# Antibody variants against a Paracoccus TfoX domain protein

The target is the TfoX N-terminal domain-containing protein from Paracoccus (residues written without a prefix): MVRDPGLEQAIRDDLGDVPALSEKPMFGGLCFLSHGNMICAARQGGAMYRVGKPRYHDALALPGAAPMIHGGREKPGYVWLPDPQLSDDATRARLTGWALECVAALPPKE

The starting antibody Fv (heavy chain H: and light chain L:, each numbered sequentially): VH: QVQLVQSGAEVKKPGSSVKVSCKASGGNSNISTVHWVRQAPGQGLEWIGRILPLFDYTNYNQKFKGRATITADKSTSTAYMELSSLRSEDTAVYYCARKDGLSHGIIEYWGQGTLVTVSS VL: QIQLTQSPSSLSASVGDRVTITCSASSSVDRTYWYQQKPGKAPKAWIYYTSNLQSGVPSRFSGSGSGTDYTLTISSLQPEDFATYYCQQNLQSPLTFGGGTKVEIK

Here is the predicted structure of the unmutated complex.
């Protein structure tokens, strides 16, 4: 898996003021966390967003959005968005907003 | 398009407090940060602090900690900055300014400014 | 806290001149941001990520730099460019602005 520094920087800027923001290599790319809770992760080809179960079906309805599959099983609350769709500011803002809504409701980790 | 409208100019006595409001229209509030920046007459820009309403998270310039209080009312899309124990050197134009998550880290949207004059 | 020192604090130049404004940080930063402010008006977002122009900013503006040393350049000064320019960092809290550089047209 190859990282995508350009996408990572774009997401870093989307999240700039998020409290306790940290970065961690994960999932073959770079994971962004607030207070130890994953928000999203970027790698070559796209990004994964943790929108949570309440927003999951709304997020899947976005153009180009797909379920995250791990070990043959769908991960409810996690949505993949490929690079072409990440260039659409409205779609990326919606996914970012839903992911932040999810993370803001979680207790800090560590 | 985001627009920020601030409350009107105020004249205050030393030792009192002022509360400036900033109402936003448009934009995506989940990914927004509201900053407060002041500018004394003929001087540069000075950051007071910010609030991320989604996280109920505030961050202050240490210079103003203890005197500045930044709050937000999500139901009215309005942020507030209150500065207490006013002195003549607090005379300035106070700006609210908003950074959306897609603003590339720059503070893109600025209110018209609120002149606060502190005189005895 | 990271202090940003702009130089010069003011300058006068003629239409058509090349103008360079510097911004020096007290410790290394990863990028800078620039704002334009005209008298009586709020600042405007001008340059982000050191070198990228905001929408509507004329191509005669450019930014560059790395580490502690950053510049804003106007290749051919126009009458509408008279303003004060501020650099800004957001690597560390508190966010800090440079002291500003006032550009006046002769």
């Amino acid at each position: 898996m190859v990282r995508d520094p350009g996408l990572e920087q774009a997401i870093r800027d989307d999240l700039g003021d998020v409290p306790a923001l940290s970065e961690k290599p994960m999932f073959g790319g770079l994971c962004f966390l607030s207070h130890g809770n994953m928000i999203c992760a970027a790698r070559q080809g796209g990004a994964m967003y943790r929108v949570g179960k309440p927003r999951y079906h709304d997020a899947l309805a976005l153009p180009g959005a797909a379920p995250m599959i791990h070990g043959g099983r769908e991960k409810p609350g996690y949505v993949w968005l490929p690079d072409p769709q990440l260039s659409d500011d409205a779609t990326r803002a919606r996914l970012t907003g839903w992911a932040l809504e999810c993370v803001a409701a979680l207790p800090p980790k560590e | 398009q985001v627009q920020l409208v601030q409350s009107g100019a105020e004249v205050k006595k030393p030792g009192s407090s002022v509360k400036v409001s900033c109402k936003a229209s448009g934009g995506n509030s989940n990914i927004s940060t509201v900053h407060w920046v002041r500018q004394a007459p003929g001087q540069g820009l000075e950051w007071i602090g910010r609030i991320l309403p989604l996280f109920d998270y505030t961050n202050y310039n240490q210079k103003f900690k203890g005197r500045a209080t930044i709050t937000a009312d999500k139901s009215t899309s309005t942020a507030y900055m209150e500065l207490s124990s006013l002195r003549s050197e607090d005379t300035a134009v106070y700006y609210c300014a908003r950074k959306d998550g897609l603003s590339h880290g720059i503070i893109e949207y600025w209110g018209q400014g609120t002149l606060v004059t502190v005189s005895s | 806290q990271i202090q940003l020192t702009q130089s010069p604090s003011s300058l006068s130049a003629s239409v058509g001149d090349r103008v360079t404004i510097t911004c020096s940080a007290s410790s290394s930063v990863d990028r800078t941001y620039w704002y334009q402010q005209k008298p009586g008006k709020a600042p405007k977002a001008w340059i982000y990520y050191t070198s990228n122009l905001q929408s509507g900013v004329p191509s005669r503006f450019s930014g560059s730099g790395s580490g502690t040393d950053y510049t804003l350049t106007i290749s051919s000064l126009q009458p509408e460019d008279f303003a004060t320019y501020y650099c800004q960092q957001n690597l560390q809290s508190p966010l800090t602005f440079g002291g500003g550089t006032k550009v006046e047209i002769k």

Every structure and every verdict on binding here is computed rather than measured.

## Step 1: H:F55E

Q: In CDR-H2, H:F55 rests against target P19, L100 and A104. What happens with glutamate in its place?

A: Predicted affinity falls, and the starting design remains the working design. No reliable pose emerges, but a carboxylate is probably costly to bury against these nonpolar residues.

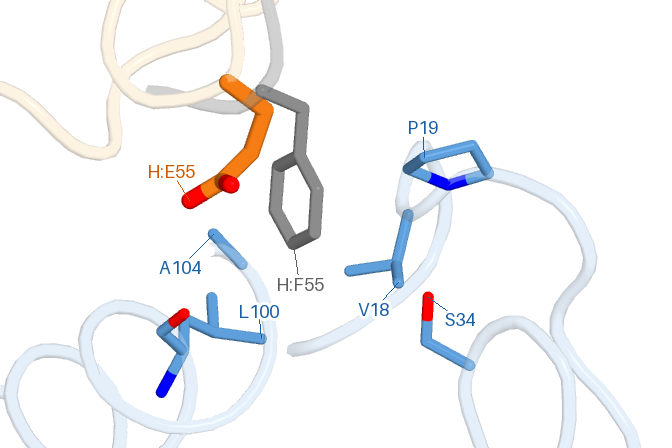
H:F55E laid onto the earlier pose near V18, P19, L100 and A104, with the old side chain gray, the new one orange and target residues blue. Throughout, dashed lines are the polar contacts of just the one model drawn; the text goes by what most predictions agree on, which may be fewer bonds.

## Step 2: H:F55W/H:G101Y/H:H104Y

Q: H:F55 covers that nonpolar patch, while in CDR-H3, H:G101 makes a backbone hydrogen bond with D14 and H:H104 grazes D13. How do larger aromatics at all three fare?

A: The variant ranks worse and is dropped. Its placement is uncertain. The added bulk may crowd the interface, though no single mutation can be blamed.

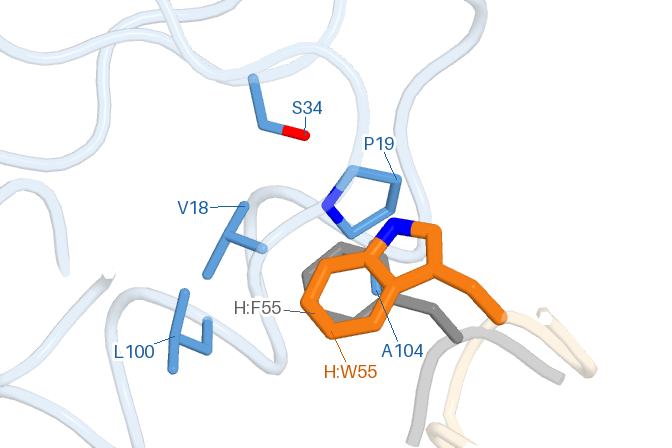
H:F55W beside target V18, P19, S34, L100 and A104.

## Step 3: L:R31M

Q: L:R31, in CDR-L1, forms a salt bridge with D13 on a target helix. What does methionine do here?

A: Predicted binding is weaker, so arginine stays. There is no dependable pose to inspect, but methionine offers length without charge, making the loss of the salt bridge a likely cause.

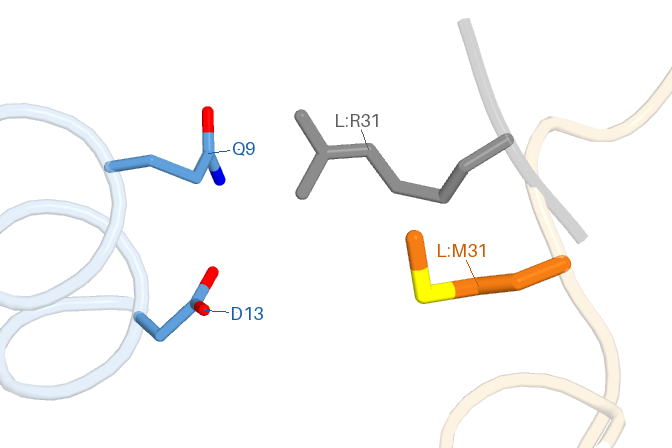
L:R31M with target Q9 and D13.

## Step 4: H:T33N

Q: H:T33 of CDR-H1 lies against the target loop residue D17 and hydrogen-bonds to it. How does asparagine compare?

A: It underperforms in silico and is set aside, with its contacts unresolved. Asparagine can also donate hydrogen bonds, so the site may depend on the shorter reach of threonine's hydroxyl.

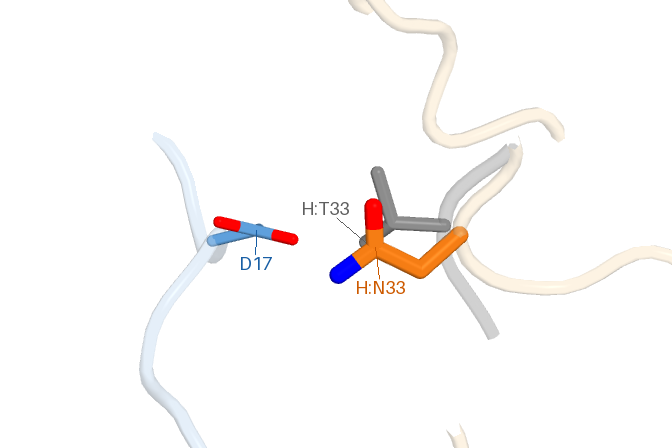
H:T33N overlaid on the earlier pose beside target D17.

## Step 5: H:L52N

Q: H:L52, in CDR-H2, touches D17 and V18. What follows from a polar side chain of similar size?

A: The design ranks worse, and leucine is retained. The variant cannot be placed with confidence, but an amide is plausibly a poorer neighbor for the methyl groups of V18.

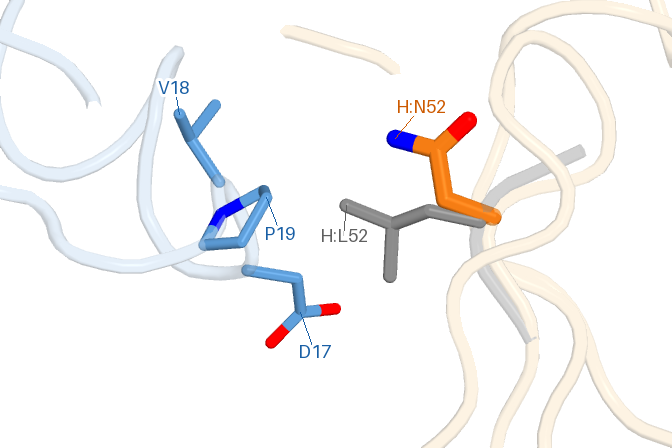
H:L52N on the earlier pose, with target D17, V18 and P19.

## Step 6: H:L102R

Q: H:L102 of CDR-H3 leans on D14, D89 and A93, all in target helices. How does arginine fare among them?

A: Predicted affinity falls, and the mutation is discarded. Without a trustworthy pose the reason is unclear; nearby aspartates may offer little unless arginine can reach them at a suitable angle.

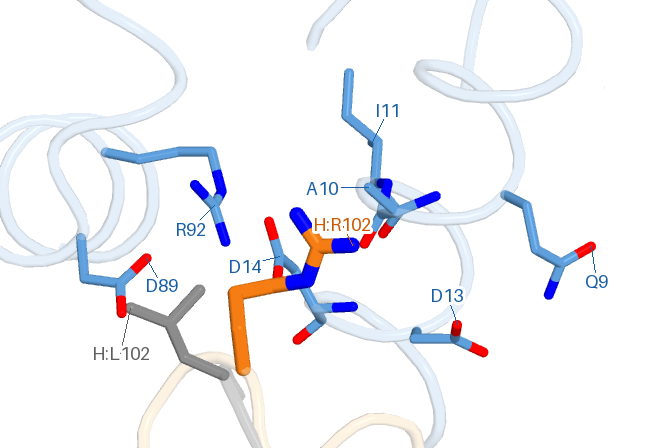
H:L102R superimposed on the earlier pose near target D13, D14, D89 and R92.

## Step 7: H:L54V

Q: In CDR-H2, H:L54 contacts the helix residues L100 and E101. What is the effect of shortening it to valine?

A: Predicted affinity rises sharply, and this becomes the working design. H:V54 keeps L100 and leaves E101, while its neighbor H:F55 gains V18 and S34. The smaller side chain probably lets the loop settle so that the ring sits more fully against its patch.

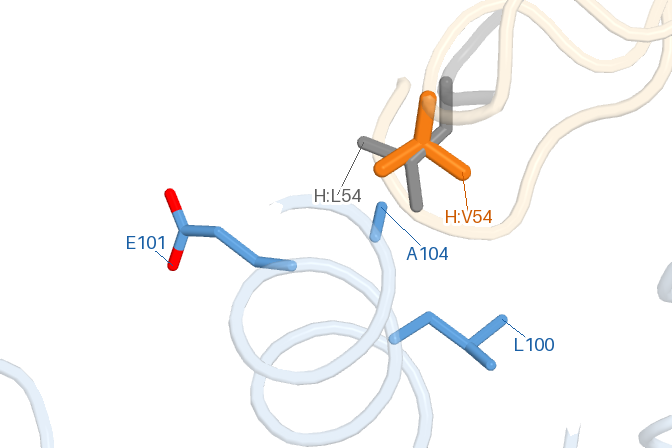
H:L54V against target L100, E101 and A104.

## Step 8: H:G101P

Q: In the working design, H:G101 only brushes D14. What does proline do at this point in CDR-H3?

A: The variant ranks far better and is carried forward. H:P101 itself makes only glancing contact with D13, D14, T96 and L100. CDR-H1 shifts its footing: H:N28 gains a hydrogen bond to E101, H:I31 trades A93 and T96 for G97 and E101, and H:N30 leaves G97. These contacts hardly explain so large a gain. Proline restricts the backbone and may hold CDR-H3 in a shape suited to the target.

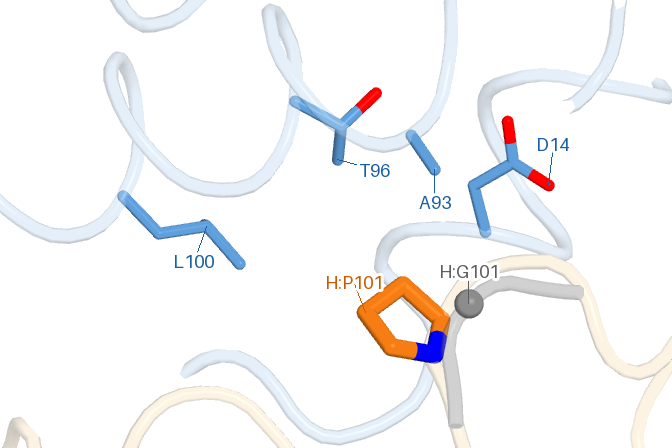
H:G101P among target D14, A93, T96 and L100.

## Step 9: H:F55L

Q: H:F55 now spans V18, P19, S34, L100 and A104. How does leucine, also nonpolar, compare?

A: Predicted binding is much weaker, so phenylalanine stays. H:L55 keeps V18, P19 and A104 but loses S34 and L100. Although H:L52 picks up V18 and H:V54 picks up L100, H:I31 loses L100 and E101, and the H:N28 hydrogen bond goes. The patch seems to need the ring's breadth as well as its hydrophobicity.

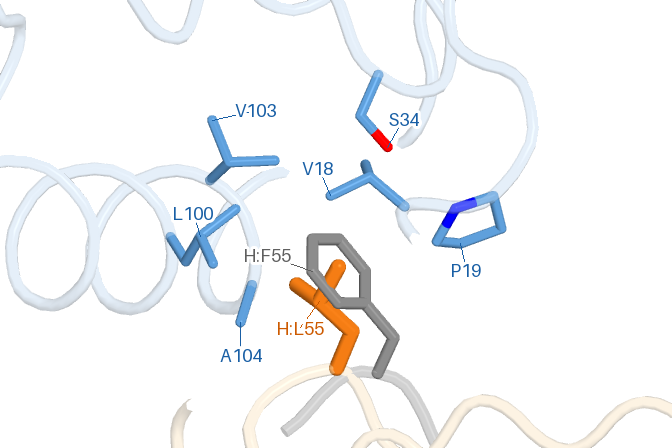
H:F55L with target V18, P19, S34, L100, V103 and A104.

## Step 10: H:I31V

Q: H:I31 of CDR-H1 lies along G97, L100 and E101. What comes of trimming one methyl group?

A: Predicted affinity holds about level, and the working design keeps isoleucine. H:V31 touches the same residues, suggesting that the extra methyl adds little. Elsewhere, H:F55 gains V103, H:P101 gains T96 and H:L52 leaves D17.

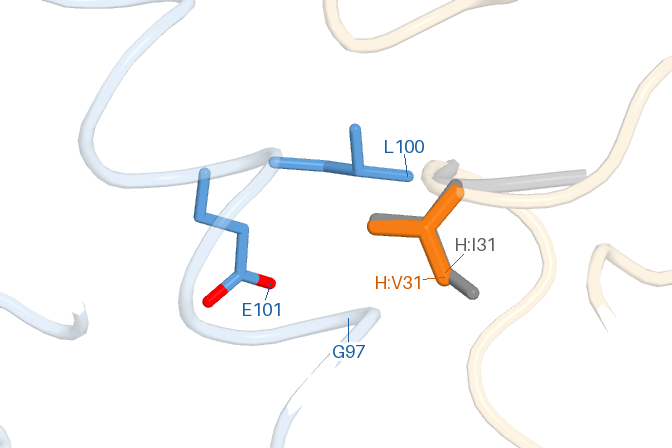
H:I31V alongside target G97, L100 and E101.

## Step 11: H:T33R

Q: H:T33 still hydrogen-bonds to D17. What happens when a positive charge faces that aspartate from this position?

A: The variant ranks far worse and is rejected. H:R33 touches D17 but hydrogen-bonds to the backbone of target L15, and H:K99 loses its salt bridge with D17. H:Y57 replaces H:L52 against the aspartate. The long side chain probably overshoots and disturbs an existing charge pair; as with asparagine, threonine's compact fit is lost.

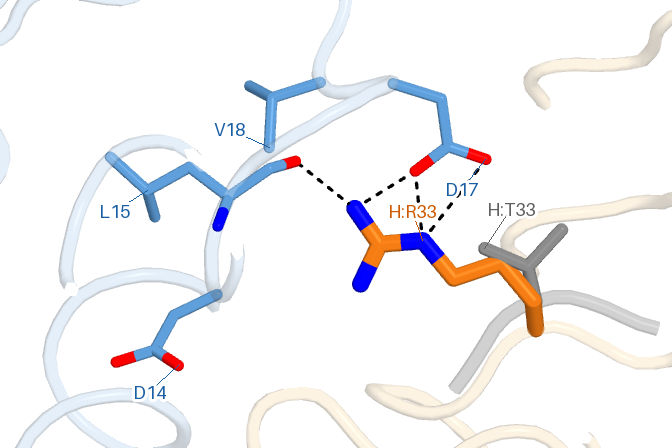
H:T33R near target D14, L15, D17 and V18.

## Step 12: H:L102R

Q: With H:V54 and H:P101 in place, H:L102 contacts D14, D89, R92, A93 and T96. How does arginine fare in this setting?

A: It underperforms badly in silico and is not kept. H:R102 retains only A93 and forms no salt bridge. H:P101 gains A93 and T96, and H:H104 bonds to D89, but H:I31 loses L100 and E101, and H:L52 loses D17. A long, charged side chain left unpaired could account for both arginine results here.

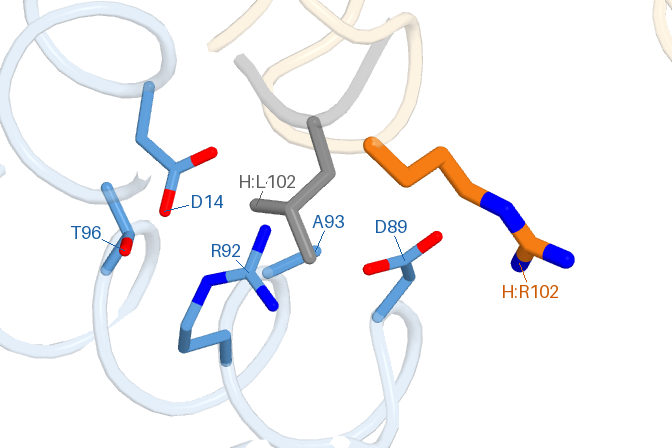
H:L102R amid target D14, D89, R92, A93 and T96.

## Step 13: H:N28S/H:I31V/H:L102G

Q: H:N28 hydrogen-bonds to E101, H:I31 meets G97, L100 and E101, and H:L102 lies between D14 and the helix bearing A93. What if all three shrink?

A: Predicted binding is stronger, and all three mutations enter the working design. H:S28 has no lasting contact, H:V31 keeps G97 and L100, and the H:G102 backbone hydrogen-bonds to D14. H:P101 gains A93 and T96, H:L52 moves from D17 to V18, and L:Y49 lets go of D13. Glycine may let CDR-H3 sit closer, but the credit cannot be assigned: only H:I31V has been tried alone, and it makes little difference.

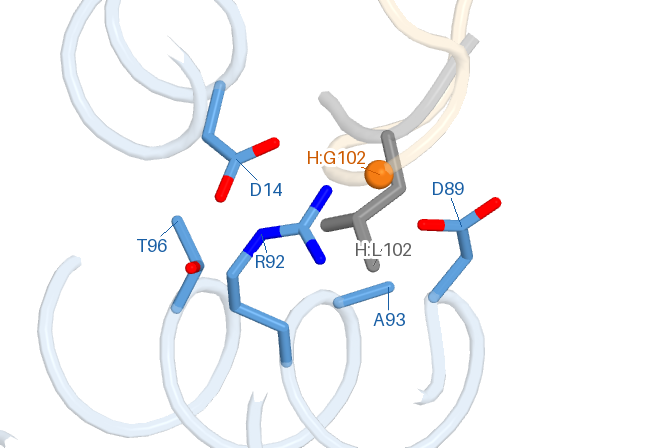
H:L102G with target D14, D89, R92, A93 and T96.

## Step 14: H:H104S

Q: H:H104 in CDR-H3 now rests on D89 and hydrogen-bonds to it. How does a small hydroxyl side chain compare?

A: Predicted affinity falls, so histidine remains. H:S104 only skims D89 and R92, probably because it is too short to maintain the hydrogen bond.

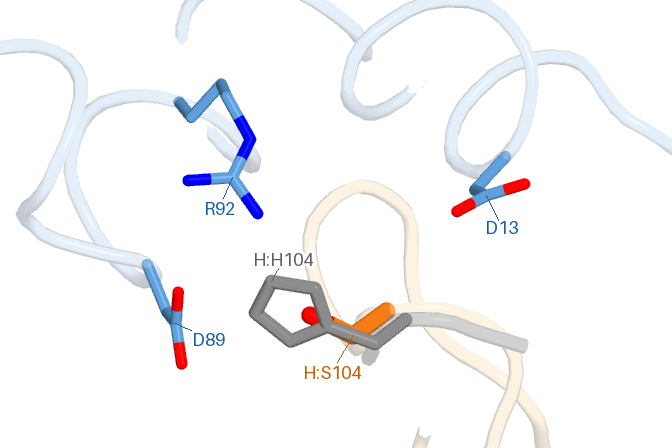
H:H104S near target D13, D89 and R92.

## Step 15: H:H104R

Q: What if the same histidine, bonded to D89, becomes arginine?

A: The two rank about equally, and the working design is unchanged. H:R104 forms a salt bridge with D89 but comes close to the positive R92. L:Y49 regains D13, and H:Y57 touches D17. Repulsion from R92 may cancel what the new contacts provide.

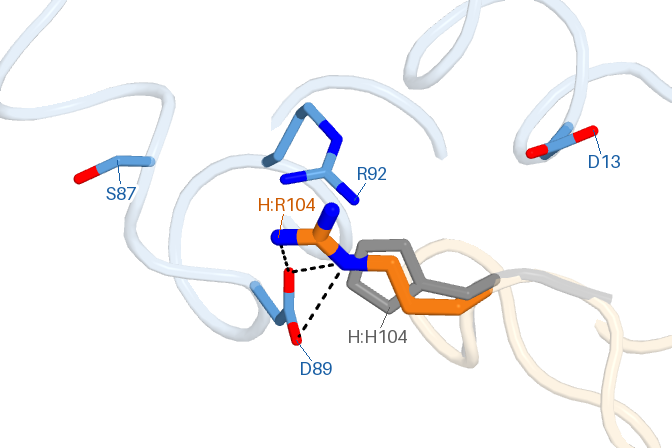
H:H104R beside target D13, S87, D89 and R92.

## Step 16: H:H35Y/H:V54S/H:P101T

Q: H:H35 of CDR-H1 scarcely reaches D17, H:V54 contacts L100, E101 and A104, and H:P101 sits on A93 and T96. What do hydroxyl-bearing replacements do?

A: Predicted affinity falls steeply, and none is kept. H:Y35 and L:N90 hydrogen-bond to D17, while H:T101 bonds to the A93 backbone and touches T96. However, H:S54 merely grazes A104, H:L52 swaps V18 for D17, and H:G102 loses its bond to D14. Lost nonpolar contact and loop rigidity may outweigh the new hydrogen bonds, though the mutations' effects cannot be separated.

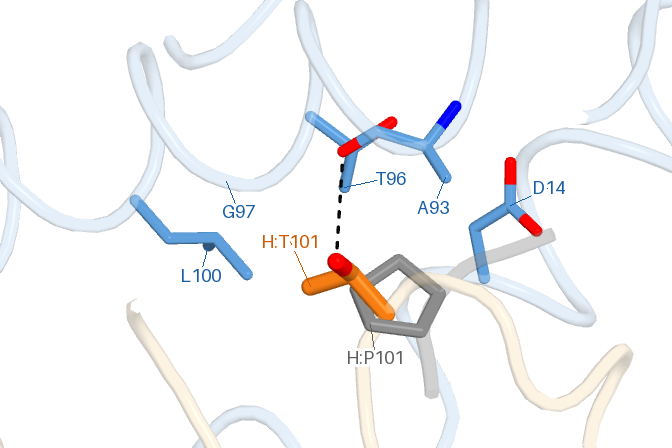
H:P101T with target D14, A93, T96, G97 and L100.

## Step 17: H:F55D/H:G102I/L:R31A

Q: H:F55 covers V18, P19, L100 and A104, the H:G102 backbone bonds to D14, and L:R31 pairs with D13. How do aspartate, isoleucine and alanine fare in their places?

A: The combination ranks far worse and is dropped, with no credible pose. It puts charge at the nonpolar patch, adds bulk to CDR-H3 and removes the partner of D13. Any of these could contribute.

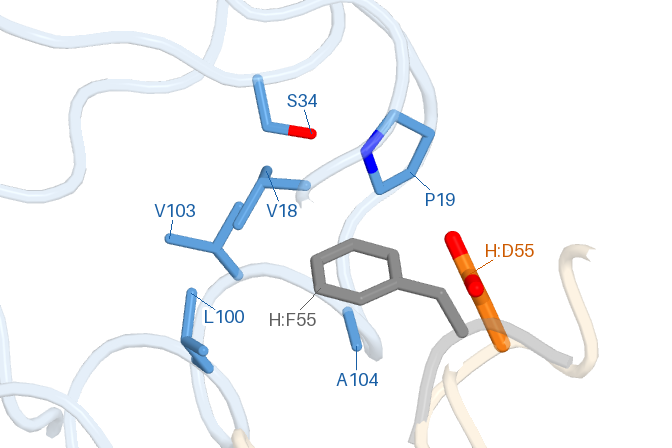
H:F55D laid onto the earlier pose near target V18, P19, L100 and A104.

## The resulting design: H:N28S/H:I31V/H:L54V/H:G101P/H:L102G

The working design from step 13 is the best overall. It far outperforms the start in silico, and its interface is predicted with confidence.

Its sequence: VH: QVQLVQSGAEVKKPGSSVKVSCKASGGSSNVSTVHWVRQAPGQGLEWIGRILPVFDYTNYNQKFKGRATITADKSTSTAYMELSSLRSEDTAVYYCARKDPGSHGIIEYWGQGTLVTVSS VL: QIQLTQSPSSLSASVGDRVTITCSASSSVDRTYWYQQKPGKAPKAWIYYTSNLQSGVPSRFSGSGSGTDYTLTISSLQPEDFATYYCQQNLQSPLTFGGGTKVEIK

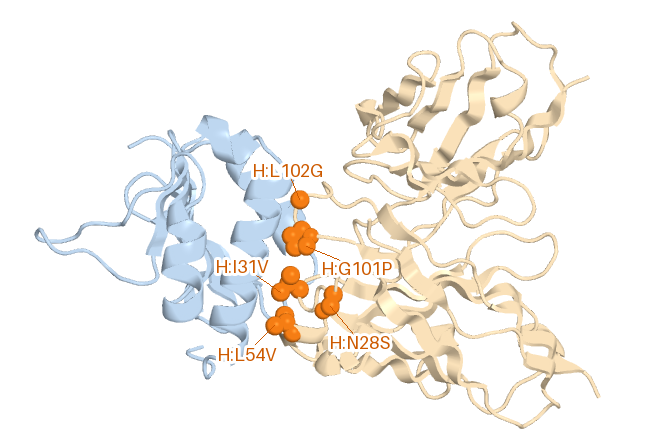
The whole final complex, with the target pale blue, the binder pale orange and side chains that differ from the start as orange spheres.

## What this target wants from a binder

The predictions favor a nonpolar CDR-H2 over target V18, P19, L100 and A104. The broad ring of H:F55 covers the patch, supported by a compact H:V54 and by H:L52.

The target's aspartates call for well-placed polar partners. D17 takes a hydrogen bond from the short H:T33 and salt bridges from H:R50 and H:K99, although those two are never varied. D13 pairs with L:R31. D89 appears to need a donor with enough reach at H:104, where histidine and arginine rank alike.

In CDR-H3, the predictions favor proline at H:101, against A93 and T96. Glycine at H:102 offers its backbone to D14, though it is supported only as part of a combination. In CDR-H1, either isoleucine or valine serves at H:31.

The changes to avoid are charge or a smaller side chain at H:55, an amide at H:52, longer side chains at H:33, serine at H:104 and loss of the charge at L:31. An acidic neighbor is not reason enough to add arginine, which weakens predicted binding at both H:33 and H:102.